Mutations in a minibinder against a hydrogenase maturation protease

The target, a hydrogenase maturation protease from Actinomycetota: MTSPGREKQILVAGVGNAFLADDGFGGAVAAAVERRGVPSGVTVMDFGTGGLDLAYEVMRGYDALVIVDVSRQGGEPGTLYVIEPDEDEVEGGIEDGEVINPHGMDPKTVLRFVKSVGGWPGKVVVVACEPTAVESMGMDLSDDVAAVVERAVDAVFAQIAELQTDRAYEAG

The starting binder, 70 residues long: RPFRIEAPVRQPYEGPADPRAVAVEYVVLRHRDDPDRSRVVALYFNAAGFARVDLKPEGYPPEVRAVIAR

This is the structural model for those sequences.
Amino acid sequence: MTSPGREKQILVAGVGNAFLADDGFGGAVAAAVERRGVPSGVTVMDFGTGGLDLAYEVMRGYDALVIVDVSRQGGEPGTLYVIEPDEDEVEGGIEDGEVINPHGMDPKTVLRFVKSVGGWPGKVVVVACEPTAVESMGMDLSDDVAAVVERAVDAVFAQIAELQTDRAYEAG
Amino acid sequence: RPFRIEAPVRQPYEGPADPRAVAVEYVVLRHRDDPDRSRVVALYFNAAGFARVDLKPEGYPPEVRAVIAR
Repeated sequence: MTSPGREKQILVAGVGNAFLADDGFGGAVAAAVERRGVPSGVTVMDFGTGGLDLAYEVMRGYDALVIVDVSRQGGEPGTLYVIEPDEDEVEGGIEDGEVINPHGMDPKTVLRFVKSVGGWPGKVVVVACEPTAVESMGMDLSDDVAAVVERAVDAVFAQIAELQTDRAYEAG
Repeated sequence: RPFRIEAPVRQPYEGPADPRAVAVEYVVLRHRDDPDRSRVVALYFNAAGFARVDLKPEGYPPEVRAVIAR
């Protein structure tokens, strides 16, 4: 039971390497959310390639996590997805003593880590965009991906609104 | 969500647990319901950043032990 009047704490996390073209989508959306105005109870951060920083932040005790990233789902470039991974659907965990590639701690590995230590937030949502090219160098998003940044921001705010009113998953 | 995380301080590291590491961060995970399930994990950092997790470190400094004992 949450206390009456306690505001849910939501982390919006942009991820991806801003120097690898469409892989900068998460950061671009995070910056755009900030420009539009961050709602009460929401923290927006661009984690770049810092997956450990994301893991640490999640484990501080947020009620929900919204990750913004690219994801190849087989759609056309610029397609937006809203994905809700359940803790049970995250396979495996981080093994004791596991060597983590500093360049490869992606959101899936972050979720494996959080699961392994028992720090899963109340709800996880991924707002993902289908990329055109992730191996291209450069700070610019492709035209197809750039065109959907504002729609992705709208999706993030819609998720925030839903998460702030959703009481069905508070722990018993 | 069974754990509360105590905010550890990143500190210089030179030791056998990870010969390439230059810094370590000990994270205290306090179990909300059962103190015996509380634990410490060690995060080792090399020049490129976070590089290794040790879920069951064999030793940690006295200041970390003091945090656990509280």

The site combined helical target residues, including L52, Y56, M59 and V117, with a loop running through D96 to P102. The binder's first three strands lay against the helical part, while its fourth paired with the loop through backbone hydrogen bonds. Nothing was measured in a lab: every structure and outcome here was computed. Each variant was compared with its parent, the best design up to that point.

The P2S variant was predicted to bind about as well as the parent, which was kept. Binder P2, in the opening loop, had rested against target G118. The serine variant could not be placed reliably, so its contacts offered no explanation.

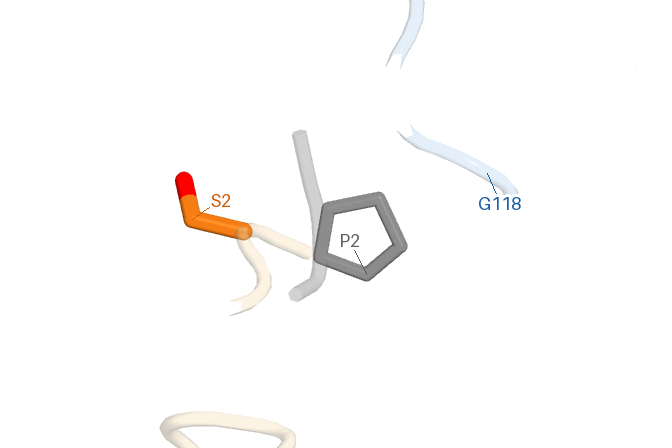
P2S near target G118, laid onto the parent's pose, with the old side chain gray, the new one orange and the target blue. Only one of the repeated predictions is pictured each time, with dashes for its possible hydrogen bonds; a bond that most other predictions lack is treated as absent in the text.

For R1G+I5L, the computed verdict was strongly beneficial, and this variant became the parent. Binder R1 had only grazed target D63, G118 and W120, whereas glycine formed a backbone hydrogen bond with W120. On the first strand, I5 had packed against target M59. Leucine kept that contact, reached Y56 and R60, and added a backbone bond to M59. Glycine's flexibility and leucine's different branching may have let this edge settle closer, though neither mutation was tested alone.

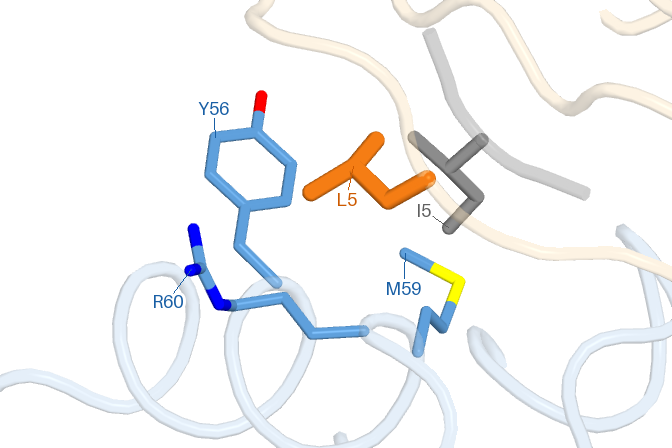
I5L with target Y56, M59 and R60.

Under G49A+V53N, predicted affinity moved downward. Binder V53, on the fourth strand, had packed against target I94, I100 and F113 while its backbone paired with G97 and E98, and binder G49 had brushed target P102. The variant bound in a different pose, with neither new residue in lasting contact. A polar amide probably suited valine's hydrophobic patch poorly, although the loss of glycine may also have mattered.

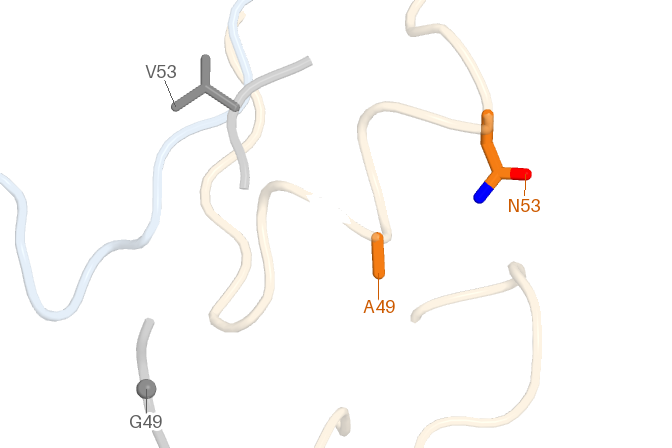
G49A+V53N, with the parent laid onto the variant's pose and no target residue near enough to draw.

With L43D, the direction of modelled binding was steeply downward. Binder L43, on the third strand, had sat against target L52 and F113, and the aspartate variant had no dependable placement. The likely cost was taking a charged group out of water and setting it against nonpolar side chains.

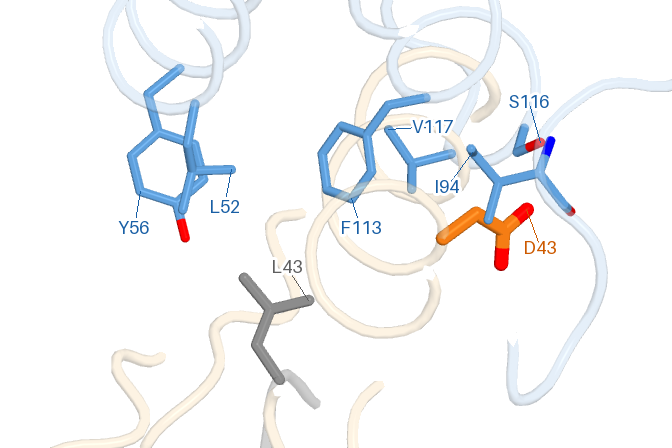
L43D on the parent's pose, with target L52, Y56, I94, F113, S116 and V117.

The A51I variant was predicted to be a much weaker binder than the parent. Binder A51, on the fourth strand, had made a backbone hydrogen bond with target I100. Isoleucine lost it and only skimmed target E98, V99 and I100, while binder P8 and F45 lost their contacts with target Y56 and P102, respectively. A side chain that branches right beside the backbone may have held the strand away from the loop.

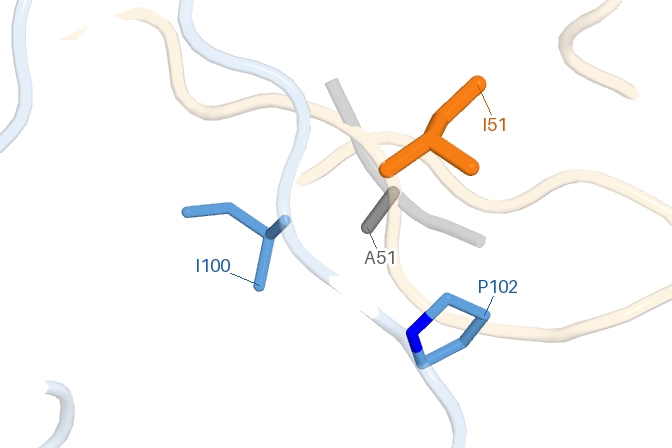
A51I with target I100 and P102.

G49Y+D54R was judged severely detrimental to predicted binding. On the fourth strand, G49 had lightly touched target P102, and D54 had sat near the like-charged target D96. Arginine could in principle have relieved that repulsion, but the variant had no trustworthy pose. Tyrosine might have been too bulky in glycine's place, though the two effects could not be separated.

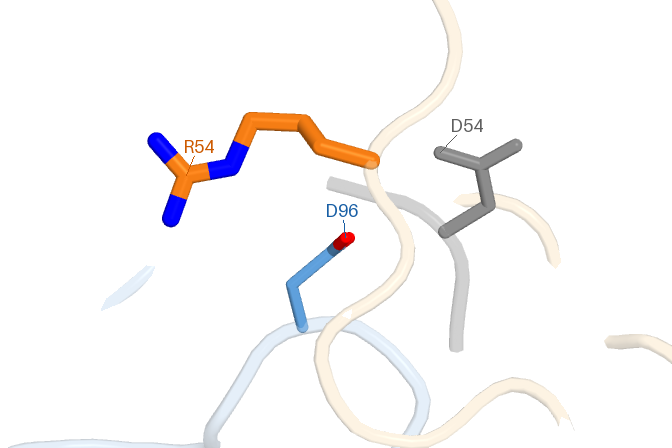
D54R on the parent's pose, with target D96.

Under L43R, expected affinity fell sharply. Leucine's packing against target L52 and F113 gave way to a complex that could not be modelled with confidence. Since both charges fared badly at binder position 43, this patch appeared to need a nonpolar partner.

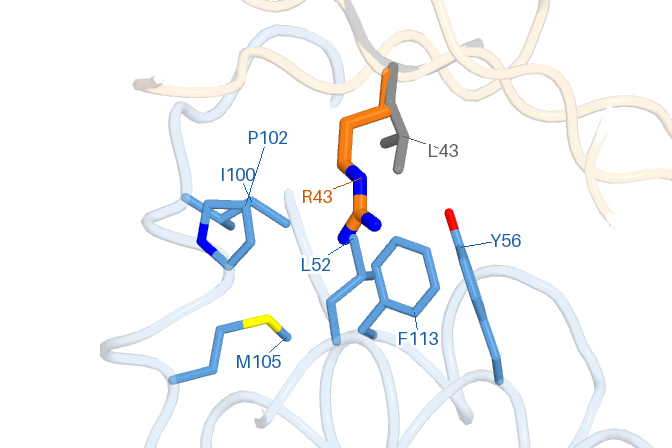
L43R on the parent's pose, with target L52, Y56, I100, P102, M105 and F113.

For P2Y+R4D, computed binding went far downward. Binder position 2 had no stable contact before or after, while R4 on the first strand had leaned on target G61, a contact aspartate lacked. The pose shifted, breaking the backbone bonds from binder G1 to target W120 and from binder L5 to target M59. Loosening of this edge plausibly explained the drop, whichever mutation caused it.

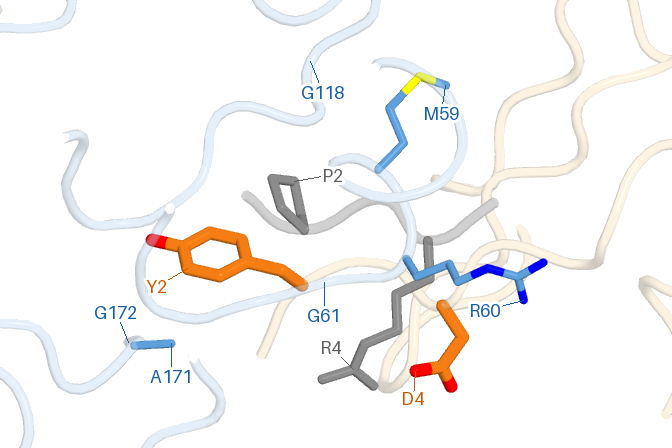
P2Y+R4D with target M59, R60, G61 and G118.

The L29I+R52M variant was modelled as a far weaker binder than the parent. On the second strand, isoleucine preserved L29's contacts with target M59 and V117. On the fourth, binder R52 had lain along target G97 and V99 and hydrogen-bonded to the G97 backbone. Methionine, whose side chain cannot donate that bond, met target I94 and F113 instead, in a shifted pose. The contacts pointed toward the loss of arginine without isolating it.

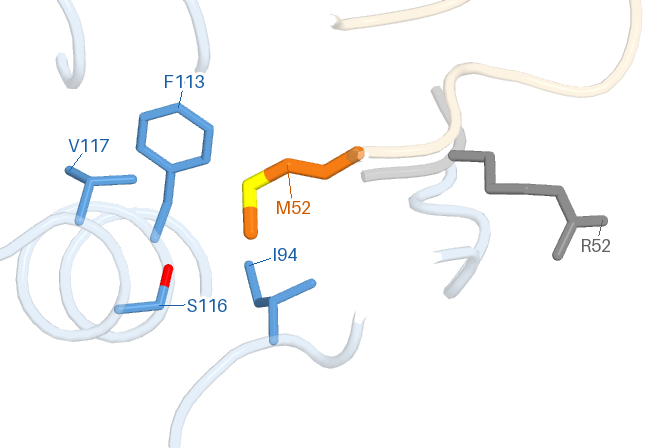
R52M with target I94, F113, S116 and V117, the parent laid onto the variant's pose.

The predicted verdict on P2Q+F45W was strongly detrimental. Binder position 2 again made no lasting contact. On the third strand, tryptophan kept F45's contact with target P102 and also reached target L52, but the pose shifted and binder L43 lost its own hold on L52. The larger ring may have crowded its neighbor out, though an effect of glutamine could not be excluded.

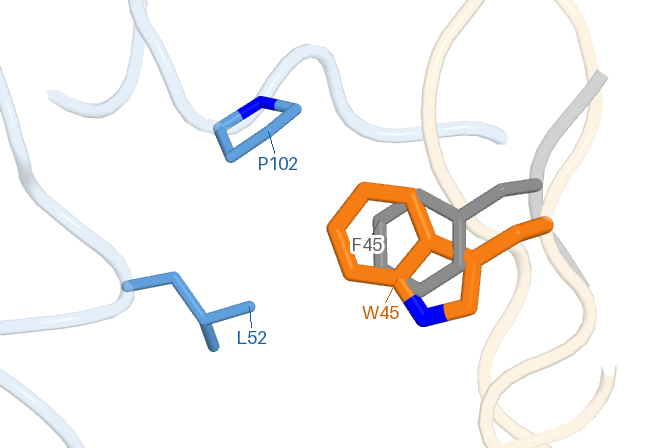
F45W with target L52 and P102.

Under P8H+A51F, predicted affinity moved upward, and this variant became the parent. Histidine on the first strand lay against target Y56 as proline had, and phenylalanine retained the backbone bond to target I100. Elsewhere, binder F3 gained a backbone bond to target G118, and binder R39 and L43 reached target V117 and Y56, respectively. Binder F45 and F50 lost some contacts with the target loop. This comparison alone did not show which mutation helped.

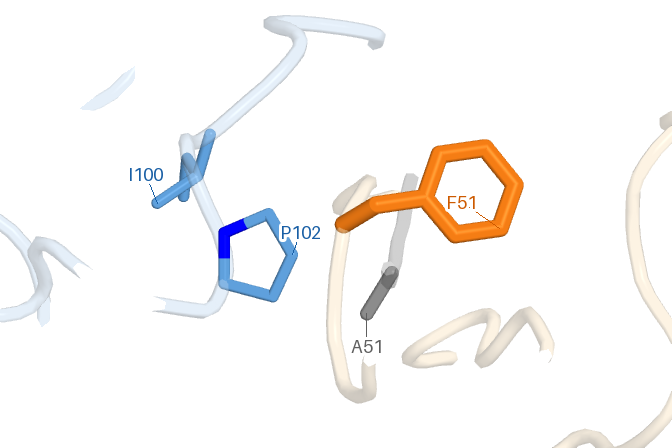
A51F with target I100 and P102.

With E25W+F51Y, the direction of computed binding was sharply downward. Binder E25, on the second strand, had both packed against and hydrogen-bonded to target Y56, whereas tryptophan kept only the packing. Tyrosine held the backbone bond to target I100, but binder V53 lost its bond to target E98. Either lost bond could have contributed, and neither mutation could be blamed alone.

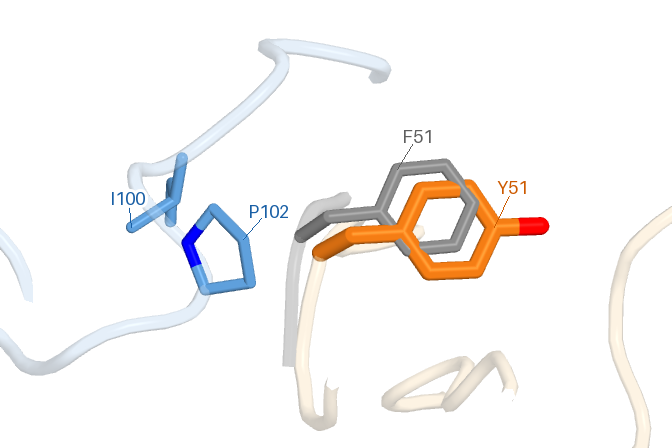
F51Y with target I100 and P102.

The L5W+L43I variant was little different from the parent in predicted binding and was not carried forward. Tryptophan retained L5's contacts with target Y56, M59 and R60, including the backbone bond. Isoleucine kept target F113 but gave up L52 and Y56. Both binder positions seemed to tolerate another hydrophobic residue, unless a gain at one masked a loss at the other.

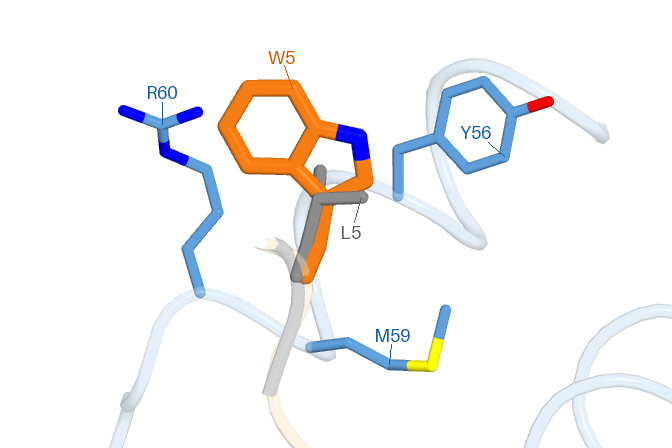
L5W with target Y56, M59 and R60.

F51L+L55R came out as detrimental to modelled binding. Leucine at binder position 51 kept the backbone bond and added packing against target I100 and P102. In the loop after the fourth strand, arginine kept L55's backbone bond to target D96, traded packing for a salt bridge with it, and bonded to the target I94 backbone. These seemingly favorable contacts did not explain the decline.

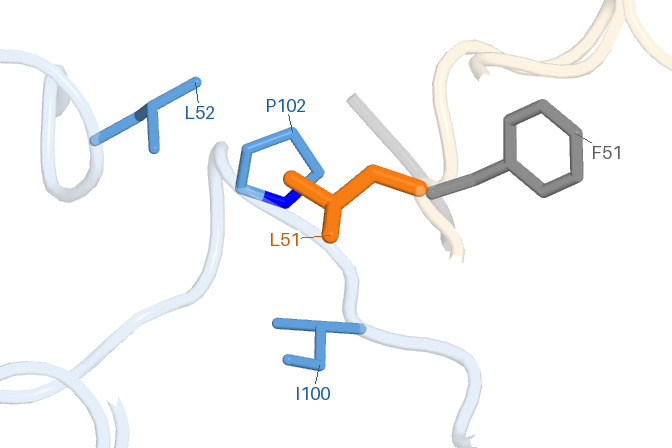
F51L with target L52, I100 and P102.

Under F51A, expected affinity rose, and the mutation was kept. Alanine held the backbone bond to target I100 and nestled against P102. Binder F45 regained target P102, and binder F50 regained target V99 and N101, although some packing against target L52, Y56 and I100 was lost. The small side chain probably let the sheet fit the loop more closely. With alanine restored, this design differed from the R1G+I5L parent only by P8H, which implied that histidine had supplied the gain in P8H+A51F.

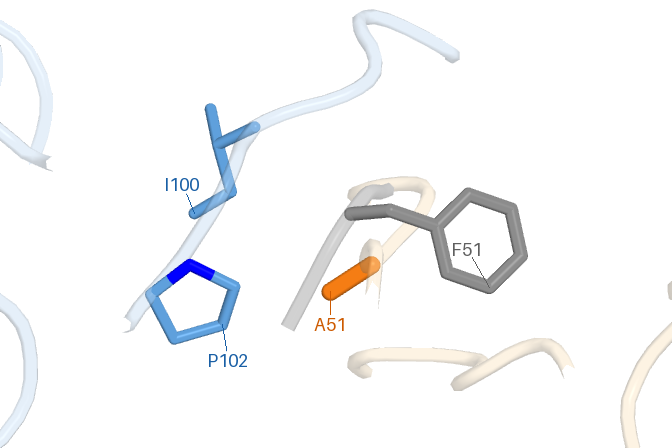
F51A with target I100 and P102.

The best design overall carried R1G+I5L+P8H, had a confidently modelled interface, and was predicted to bind far better than the start. Its sequence: GPFRLEAHVRQPYEGPADPRAVAVEYVVLRHRDDPDRSRVVALYFNAAGFARVDLKPEGYPPEVRAVIAR

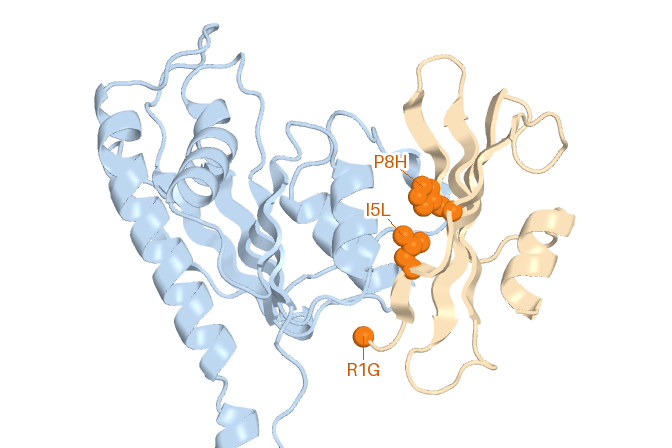
The final complex, with the target pale blue, the binder pale orange and the side chains changed by R1G+I5L+P8H as orange spheres.

The predictions favored a binder held by backbone hydrogen bonds in two regions, with hydrophobic packing between them. In the first, binder G1, F3 and L5 paired with target W120, G118 and M59, and position 5 accepted leucine or, in a double mutant, tryptophan. Nearby, target Y56 was best served by histidine at binder position 8 and a hydrogen-bonding glutamate at 25. In the second region, the target loop from G97 to P102 was best matched by a small alanine at binder position 51, a hydrogen-bonding arginine at 52 and a nonpolar valine at 53. Between them, hydrophobic binder residues L29, L43 and F45 covered target M59, V117, L52, F113 and P102.

The clearest things to avoid were a charge at binder position 43 and isoleucine at 51. Less certainly, because the evidence came from paired mutations, the predictions also disfavored replacing binder R4, E25, G49 or R52, enlarging F45, and making position 53 polar.